A methionine on a strand of phosphoribosyl-dephospho-CoA transferase from Betaproteobacteria lay at the heart of this binding site. With a valine and a leucine, it formed a hydrophobic patch ringed by charged residues. All structures and outcomes described here were computed, and none was checked by experiment.

Target sequence: MVSLHRHQLAWLTRSGWAAVLGRPWDVQARDCLAHWALHRLPLVVTRQPAHAGADGWIALGLPAPACWGRRRLVLQVPRAAVDGLGEFPRLADVQDLLPPPAWDVLRELLGRLSQCHAAARVFGSYGWQAISGLDHVRAGSDLDLSIAVEGAIHADAVARALGLFEAPQLRLDGELMFGDGAAVAWREWAEWRGGRARAVMVKRLDGVHLHRDAAWCGHTEPMEIAA

Starting minibinder, 88 residues: MSRRRREISENNAEIIRHAVRKLARRSPVMREVLEAVGGAPTNQEFVEALLRRYGEEGLRERLEAAAGWAELREYADQTIPIFEEAAR

Computed backbone of the complex, before any changes:
Amino acid sequence: MVSLHRHQLAWLTRSGWAAVLGRPWDVQARDCLAHWALHRLPLVVTRQPAHAGADGWIALGLPAPACWGRRRLVLQVPRAAVDGLGEFPRLADVQDLLPPPAWDVLRELLGRLSQCHAAARVFGSYGWQAISGLDHVRAGSDLDLSIAVEGAIHADAVARALGLFEAPQLRLDGELMFGDGAAVAWREWAEWRGGRARAVMVKRLDGVHLHRDAAWCGHTEPMEIAA
Amino acid sequence: MSRRRREISENNAEIIRHAVRKLARRSPVMREVLEAVGGAPTNQEFVEALLRRYGEEGLRERLEAAAGWAELREYADQTIPIFEEAAR
Repeated sequence: MVSLHRHQLAWLTRSGWAAVLGRPWDVQARDCLAHWALHRLPLVVTRQPAHAGADGWIALGLPAPACWGRRRLVLQVPRAAVDGLGEFPRLADVQDLLPPPAWDVLRELLGRLSQCHAAARVFGSYGWQAISGLDHVRAGSDLDLSIAVEGAIHADAVARALGLFEAPQLRLDGELMFGDGAAVAWREWAEWRGGRARAVMVKRLDGVHLHRDAAWCGHTEPMEIAA
Repeated sequence: MSRRRREISENNAEIIRHAVRKLARRSPVMREVLEAVGGAPTNQEFVEALLRRYGEEGLRERLEAAAGWAELREYADQTIPIFEEAAR
């Protein structure tokens, strides 16, 4: 079995969608899920309850677009219902969704990230809008980036590059993703590394924990477990 | 009284308080929450103040659907059993 991670996309089989749509939903949620099934759109891997993996279930989410109230739909499916896994779009591939005044600043950010050997993927409302073609983005939506980092020094370099992004009415948000699946908001990382915070909130698929020392950010990749 | 007999773990209480504080920096909804309950002297009292202010059912409804509460829900998934047990 391939290890799951935060902000990973999952596509369901045809029978998986039939099972999901057979559950009790209100009309708004059912309409959203039916659209997702019809257009073969993915769901996102969310936090996994401690016992779900042992039972062969995967927790998934769907932040609905505006036309279905921007609801956060949650569901679990058997592992067999997942047809494939994938990633949110690369930042370089979704420039057209950002407001035009941000385009030059985005290009500069992409250059800085390349120089520090990092690449960003876009999740959140901009990522979902790129995937679904529906209105997820609204006035005040953040640009949410997920950026894989190789350790604390690399994370520092990426955070510095992110800190130079300044665009009118577009806030840069997002997470630094470490090799063992730990994710940290980039501003919280910078504050903690700079001594302005005593703890940092680390998000993993199994939960969220506060850390006060650096032992967690030197970990290697999680071990794969064969199915 | 029965709601208070249900003790949330210290780790979860600290996570909830930390999350509300961080979110309040940029969320008017979370700023209002912090203003309403942020005077609590301990992490446990912070969670109790949330339960008193909003009720168990009210918190569940907000975490599931209300605008501005969406980011807090990520942390509340870790604490949902505590809220559900308290509601029962």

The binder met the patch, made up of target M201, V208 and L210, with helices 1 and 5. Each variant was built on and compared with the template, meaning the best design so far. Every replacement was in the binder.

## Variant 1: H18N and Y75K

Together, H18N and Y75K gave a predicted loss. Binder H18 had hydrogen-bonded to target E188 and rested on M201 and L210, while binder Y75 covered target M201, K203 and V208. The variant could not be placed reliably. Removing both rings may have uncovered the patch, but their separate effects were unresolved.

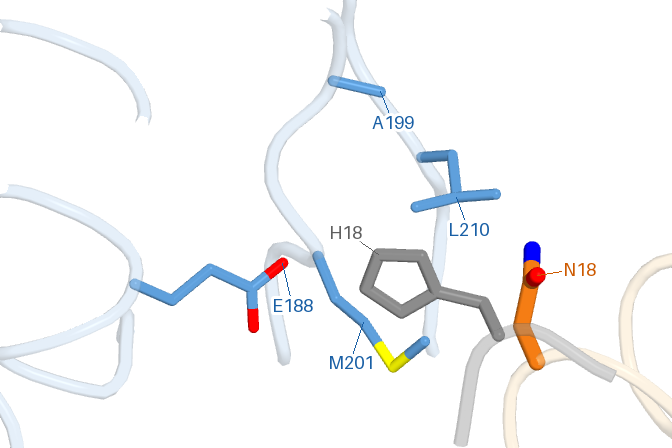
H18N overlaid on the template pose near target E188, M201 and L210, with the old side chain gray, the new one orange and target residues blue. The close-ups each come from a single predicted structure, whose polar contacts are dashed; the discussion ignores those that don't recur across predictions.

## Variant 2: A70E

A70E was predicted to be harmless but offered no advantage, so it was not kept. Neither side chain at this helix 5 position held a lasting target contact. Elsewhere, binder Y75 gained a hydrogen bond to target E188, while binder Q78 lost its bond to the target V208 backbone.

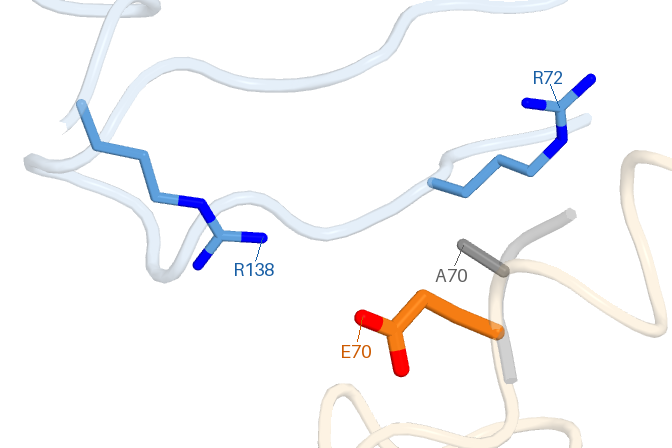
A70E with target R72 and R138.

## Variant 3: E74I

E74I underperformed in silico. The glutamate, on helix 5, had formed salt bridges with target R6 and K203. Isoleucine cannot pair with those positive charges, which probably explains the loss, although the variant's position on the target was uncertain.

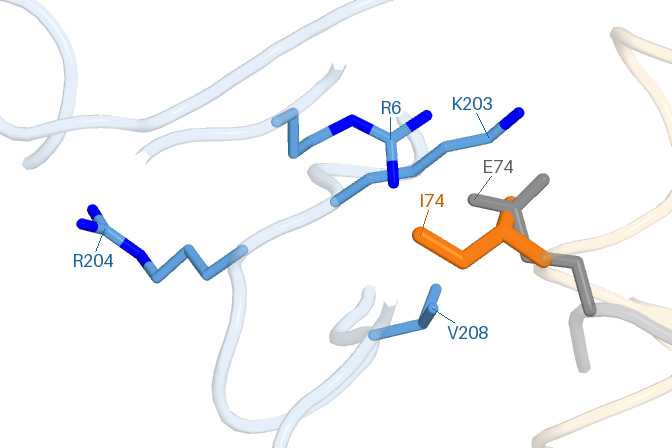
E74I overlaid on the template pose near target R6, K203 and V208.

## Variant 4: A19G

The calculation strongly disfavored A19G. The alanine had only grazed target M201, too little to explain so large a loss, and the variant had no dependable pose. Glycine makes a backbone more flexible, so it may have destabilized helix 1.

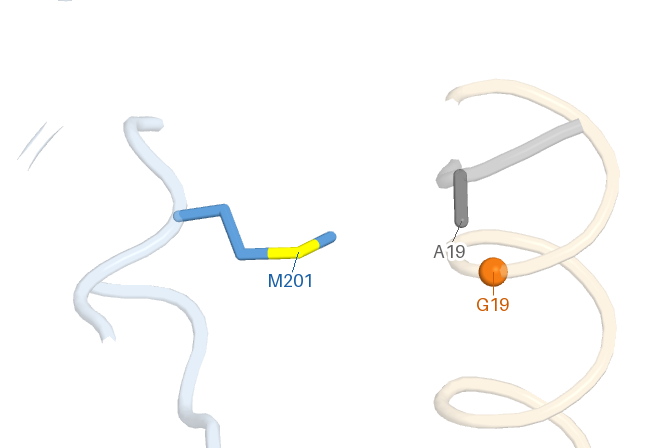
A19G overlaid on the template pose beside target M201.

## Variant 5: Q78N

Q78N was predicted to be harmful. From helix 5, glutamine had leaned on target R47 and hydrogen-bonded to the V208 backbone. Asparagine holds its polar amide closer to the main chain and suits helices less well. Either property could have mattered, but there was no trustworthy pose to consult.

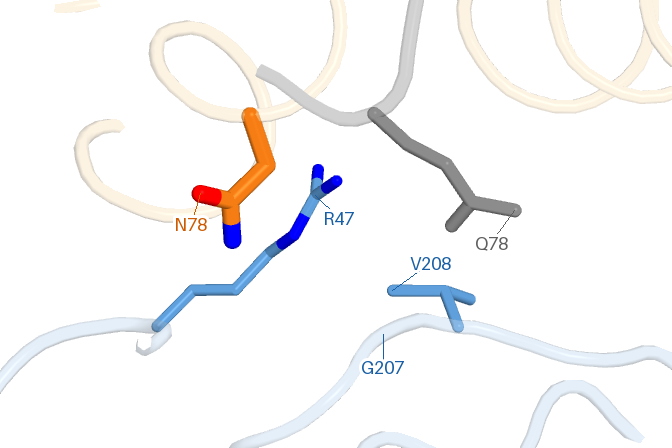
Q78N overlaid on the template pose near target R47 and V208.

## Variant 6: A70S and P81D

Combining A70S and P81D in helix 5 brought a predicted gain, and both entered the template. The pose shifted: S70 brushed target R171, while D81, like the proline, had no steady partner. Binder Y75 gained a hydrogen bond to target E188 and binder Q78 lost its bond to target V208, but that exchange had also occurred in variant 2 without benefit. Removing proline may have steadied the helix, though neither replacement was tested alone.

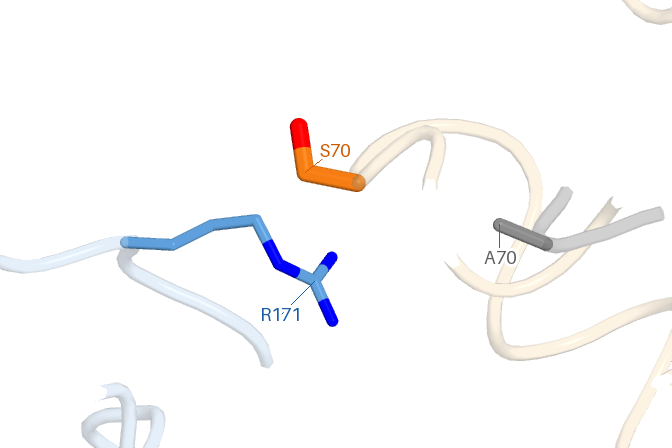
A70S beside target R171, with the old binder overlaid on the new pose.

## Variant 7: R73E

R73E performed about as well as the template in silico and was not retained. Arginine's salt bridge from helix 5 to target D142 gave way to glutamate packing against target R72. In the shifted pose, binder R26 and W69 reached target G140, and binder G68 reached target R138. Meanwhile, binder K22 and R25 lost their salt bridges to target E191, and binder H18 left target L210. These changes may have cancelled out.

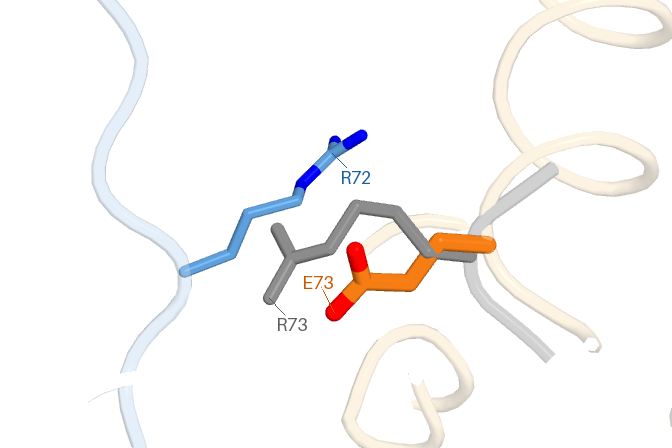
R73E beside target R72, with the old binder overlaid on the new pose.

## Variant 8: E14Q

E14Q produced a large predicted loss. On helix 1, the glutamate had lain against target L210 and formed a salt bridge with R212. No reliable pose emerged for the variant. Since glutamine has nearly the same shape but is neutral, the negative charge was probably important.

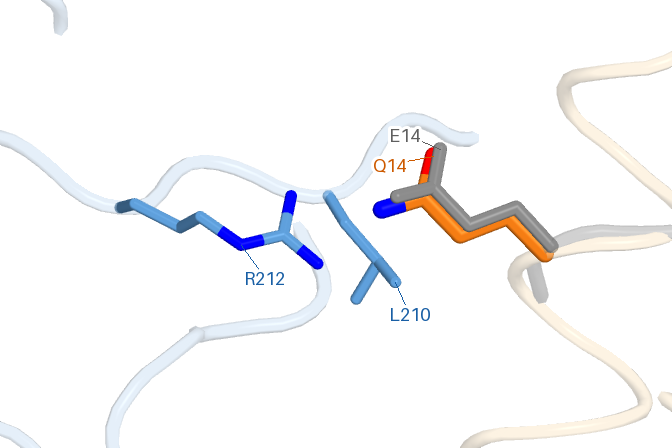
E14Q overlaid on the template pose near target L210 and R212.

## Variant 9: E14D and I15Q

The pair E14D and I15Q was disfavored by the calculation. Binder I15 had nestled among target M201, V208, H209 and L210, a largely hydrophobic setting ill suited to glutamine. Aspartate kept the charge at position 14 but had less reach toward target R212. With the pose uncertain, either replacement could have been responsible.

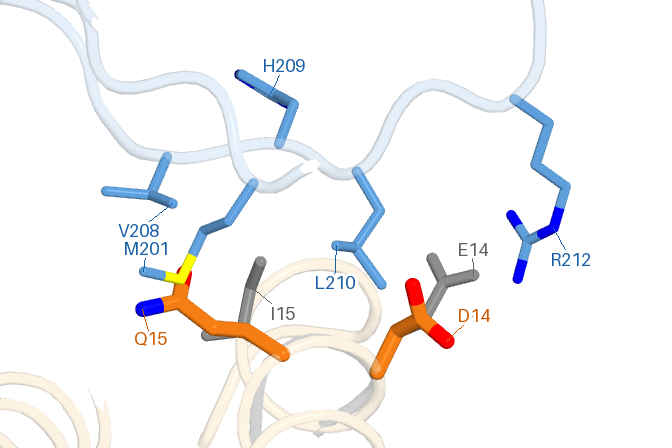
I15Q and E14D overlaid on the template pose near target M201, V208, L210 and R212.

## Variant 10: E14Q and R25K

E14Q with R25K underperformed in silico. Q14 made a hydrogen bond to target R212 in place of the salt bridge. Farther along helix 1, K25 scarcely reached target E191, arginine's former salt-bridge partner, and binder I15 also slipped off target L210. Weaker charge pairing was a plausible cause. Why the loss was smaller than with E14Q alone remained unclear.

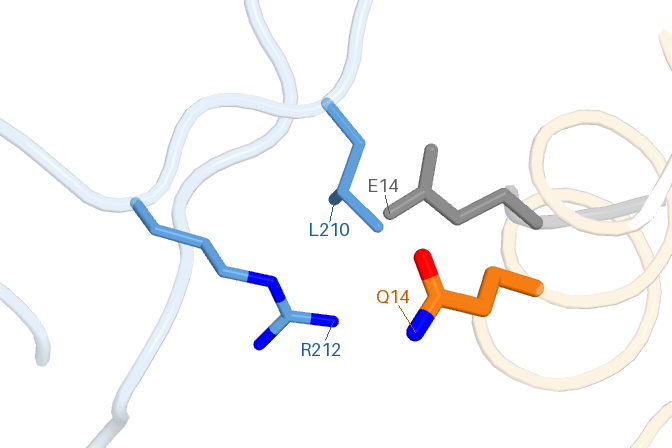
E14Q with target L210 and R212.

## Variant 11: H18Q

H18Q was predicted to be very harmful. Histidine had combined a hydrogen bond to target E188 with packing against L210, and the variant could not be positioned with confidence. Glutamine and the asparagine of variant 1 can both donate hydrogen bonds, so the ring's shape probably mattered too.

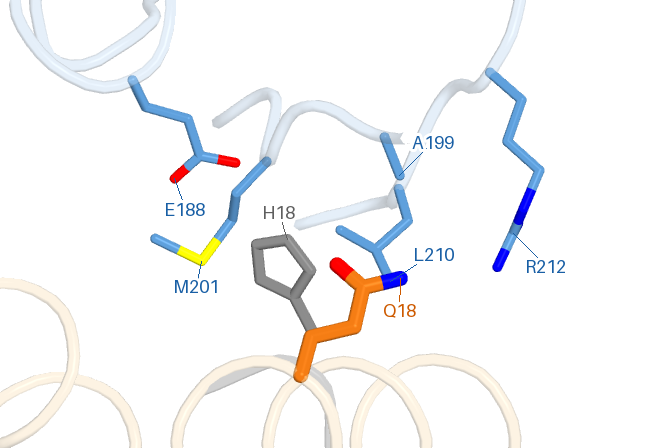
H18Q overlaid on the template pose near target E188, M201 and L210.

## Variant 12: N11E and S70P

A predicted loss followed from N11E and S70P. On helix 1, N11 had hydrogen-bonded to the target V208 backbone and touched H209, while binder S70 had only skimmed target R171. The new contacts could not be established. Proline may have distorted helix 5, but this pair did not separate the two effects.

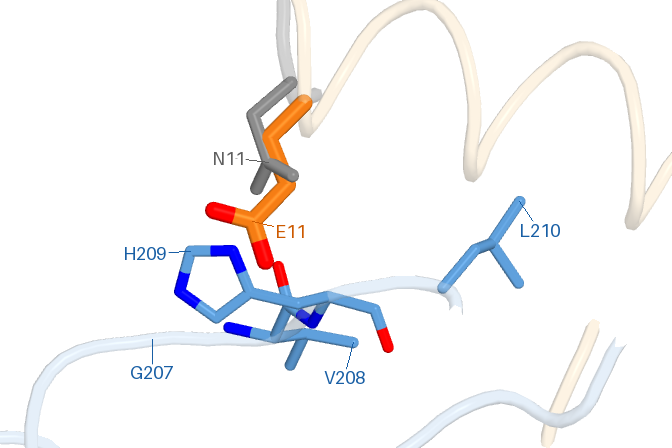
N11E overlaid on the template pose near target V208 and H209.

## Variant 13: N11F and R25N

The calculation disfavored N11F with R25N. Phenylalanine traded asparagine's contacts with target V208 and H209 for a glancing touch on L210. At position 25, the short, neutral asparagine lost the salt bridge to target E191 and found no steady alternative. Both changes could have contributed.

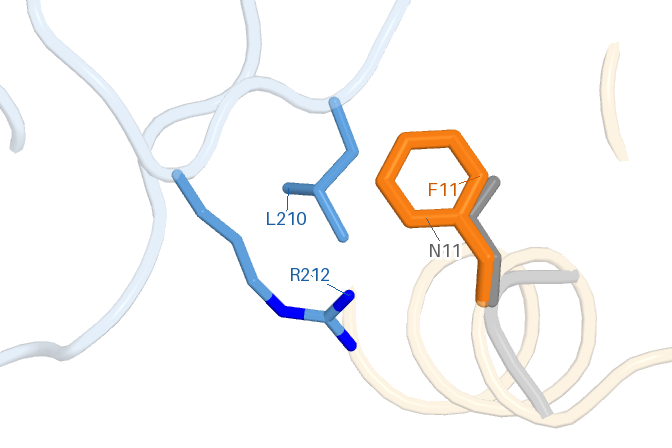
N11F near target L210 and R212, with the old binder overlaid on the new pose.

## Variant 14: E14V

E14V led to a predicted loss. Valine might in principle pack against target L210, but it cannot form glutamate's salt bridge with R212, and the pose was doubtful. Taken together, the variants at position 14 suggested a need for both charge and reach.

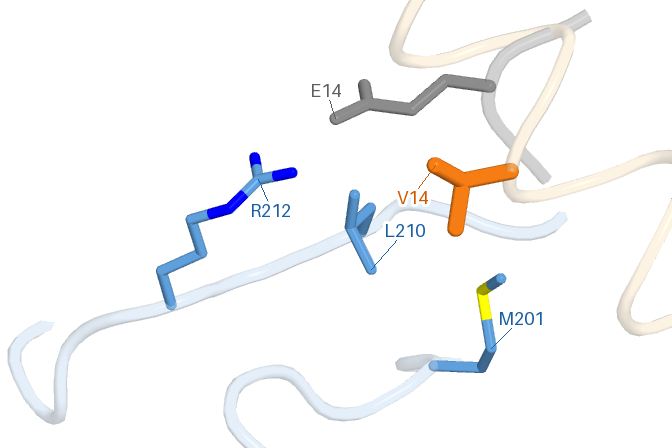
E14V with target M201, L210 and R212.

## Variant 15: N11E and Q78A

N11E with Q78A far outperformed the template in silico, and both were carried forward. E11 gave up the hydrogen bond to the target V208 backbone and only brushed H209. A78 rested on target V208 as glutamine had, and binder E74 gained packing against target K203.

These modest changes hardly explained the size of the gain. A small, helix-favoring alanine may have fitted against the valine better than either amide, but Q78A was never tested alone. N11E had now appeared in both a loss and a gain, showing why a replacement cannot be judged from one pairing.

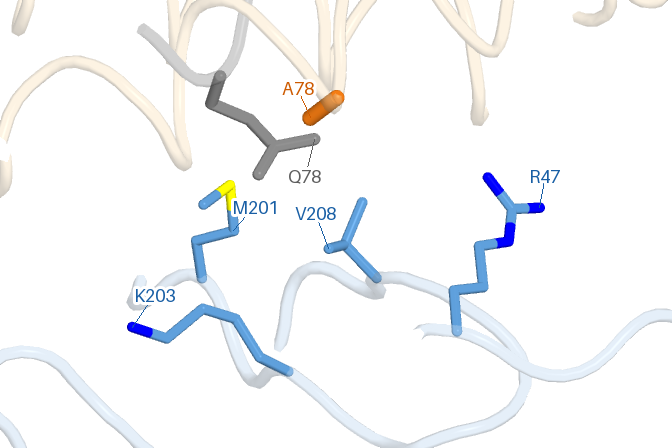
Q78A with target R47, M201, K203 and V208.

## Variant 16: S70E

S70E was predicted to be helpful and joined the template. Serine, which by now hydrogen-bonded to target D142 and D144, gave way to a glutamate lying against F123 and D144. Binder W69 also gained a hydrogen bond to the target G140 backbone and packing on D142. The added packing may have outweighed the nearby negative charge. Glutamate here had made no difference in variant 2, so its value apparently depended on the surrounding design.

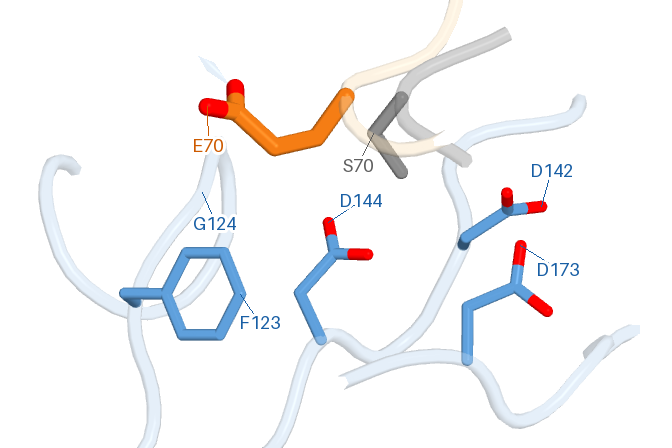
S70E with target F123, D142 and D144.

## Variant 17: W69Q

The calculation favored W69Q, and it was kept. In the loop before helix 5, glutamine preserved tryptophan's packing on target D142 and hydrogen-bonded to the backbone at both G140 and D142. A slim, flexible amide probably suited this polar target loop better than a bulky ring. Binder E71 also lost both an unfavorable approach to target D142 and a salt bridge with R171.

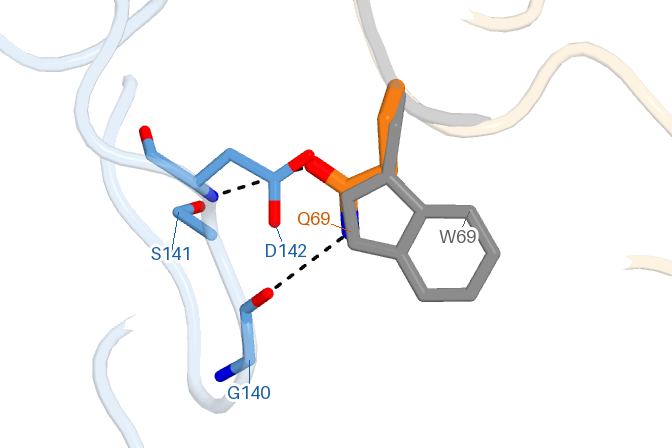
W69Q with target G140, S141 and D142.

## Variant 18: E70D

E70D underperformed in silico. Glutamate had stretched across target F123, G124 and D144, whereas aspartate touched only D144 and put its own negative charge close to that residue's. Shortening the side chain thus seemed to sacrifice packing and add repulsion.

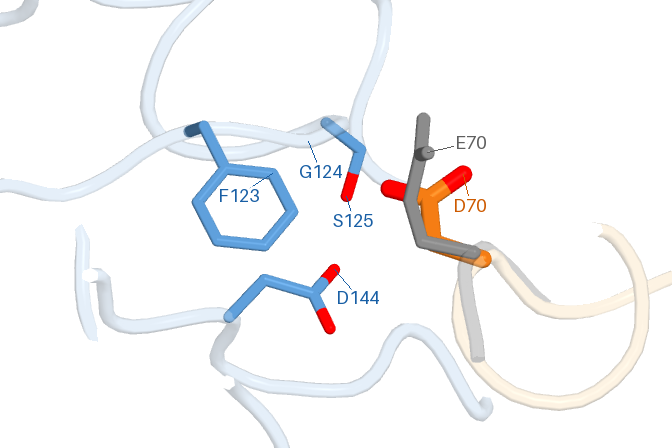
E70D with target F123, G124 and D144.

## The final design

Variant 17 was the best overall and far outperformed the start in silico, with a confidently predicted interface. Relative to the start, it carried N11E, W69Q, A70E, Q78A and P81D.

Final sequence: MSRRRREISEENAEIIRHAVRKLARRSPVMREVLEAVGGAPTNQEFVEALLRRYGEEGLRERLEAAAGQEELREYADATIDIFEEAAR

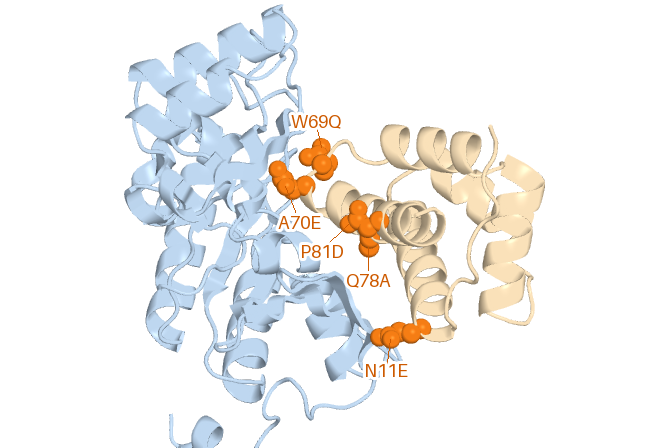
The whole final complex, with the target pale blue, the binder pale orange and side chains that differ from the start as orange spheres.

## What the predictions favored

At the center, the predictions favored covering the target's hydrophobic patch with a branched nonpolar side chain at binder position 15 and rings at 18 and 75. Both H18 and Y75 packed against target M201 while hydrogen-bonding to E188. A small alanine at 78 sufficed against target V208. The evidence for positions 15 and 75, and for A78, came from paired replacements.

Around the patch, the favored binder matched the target's charges: E14 with target R212, E74 with target R6, and K22 and R25 with target E191. In the final model, binder D77 and D81 also paired with target R72 and R47, respectively. Beside the target's loops, the calculation preferred a backbone-bonding glutamine at 69 and a glutamate at 70 long enough to reach target F123 and G124.

The predictions argued against neutralizing binder E14 or E74, exchanging H18 for an amide, or shortening E70 to aspartate. They also suggested keeping glycine and, less certainly, proline out of the interface helices, even at positions that hardly touched the target.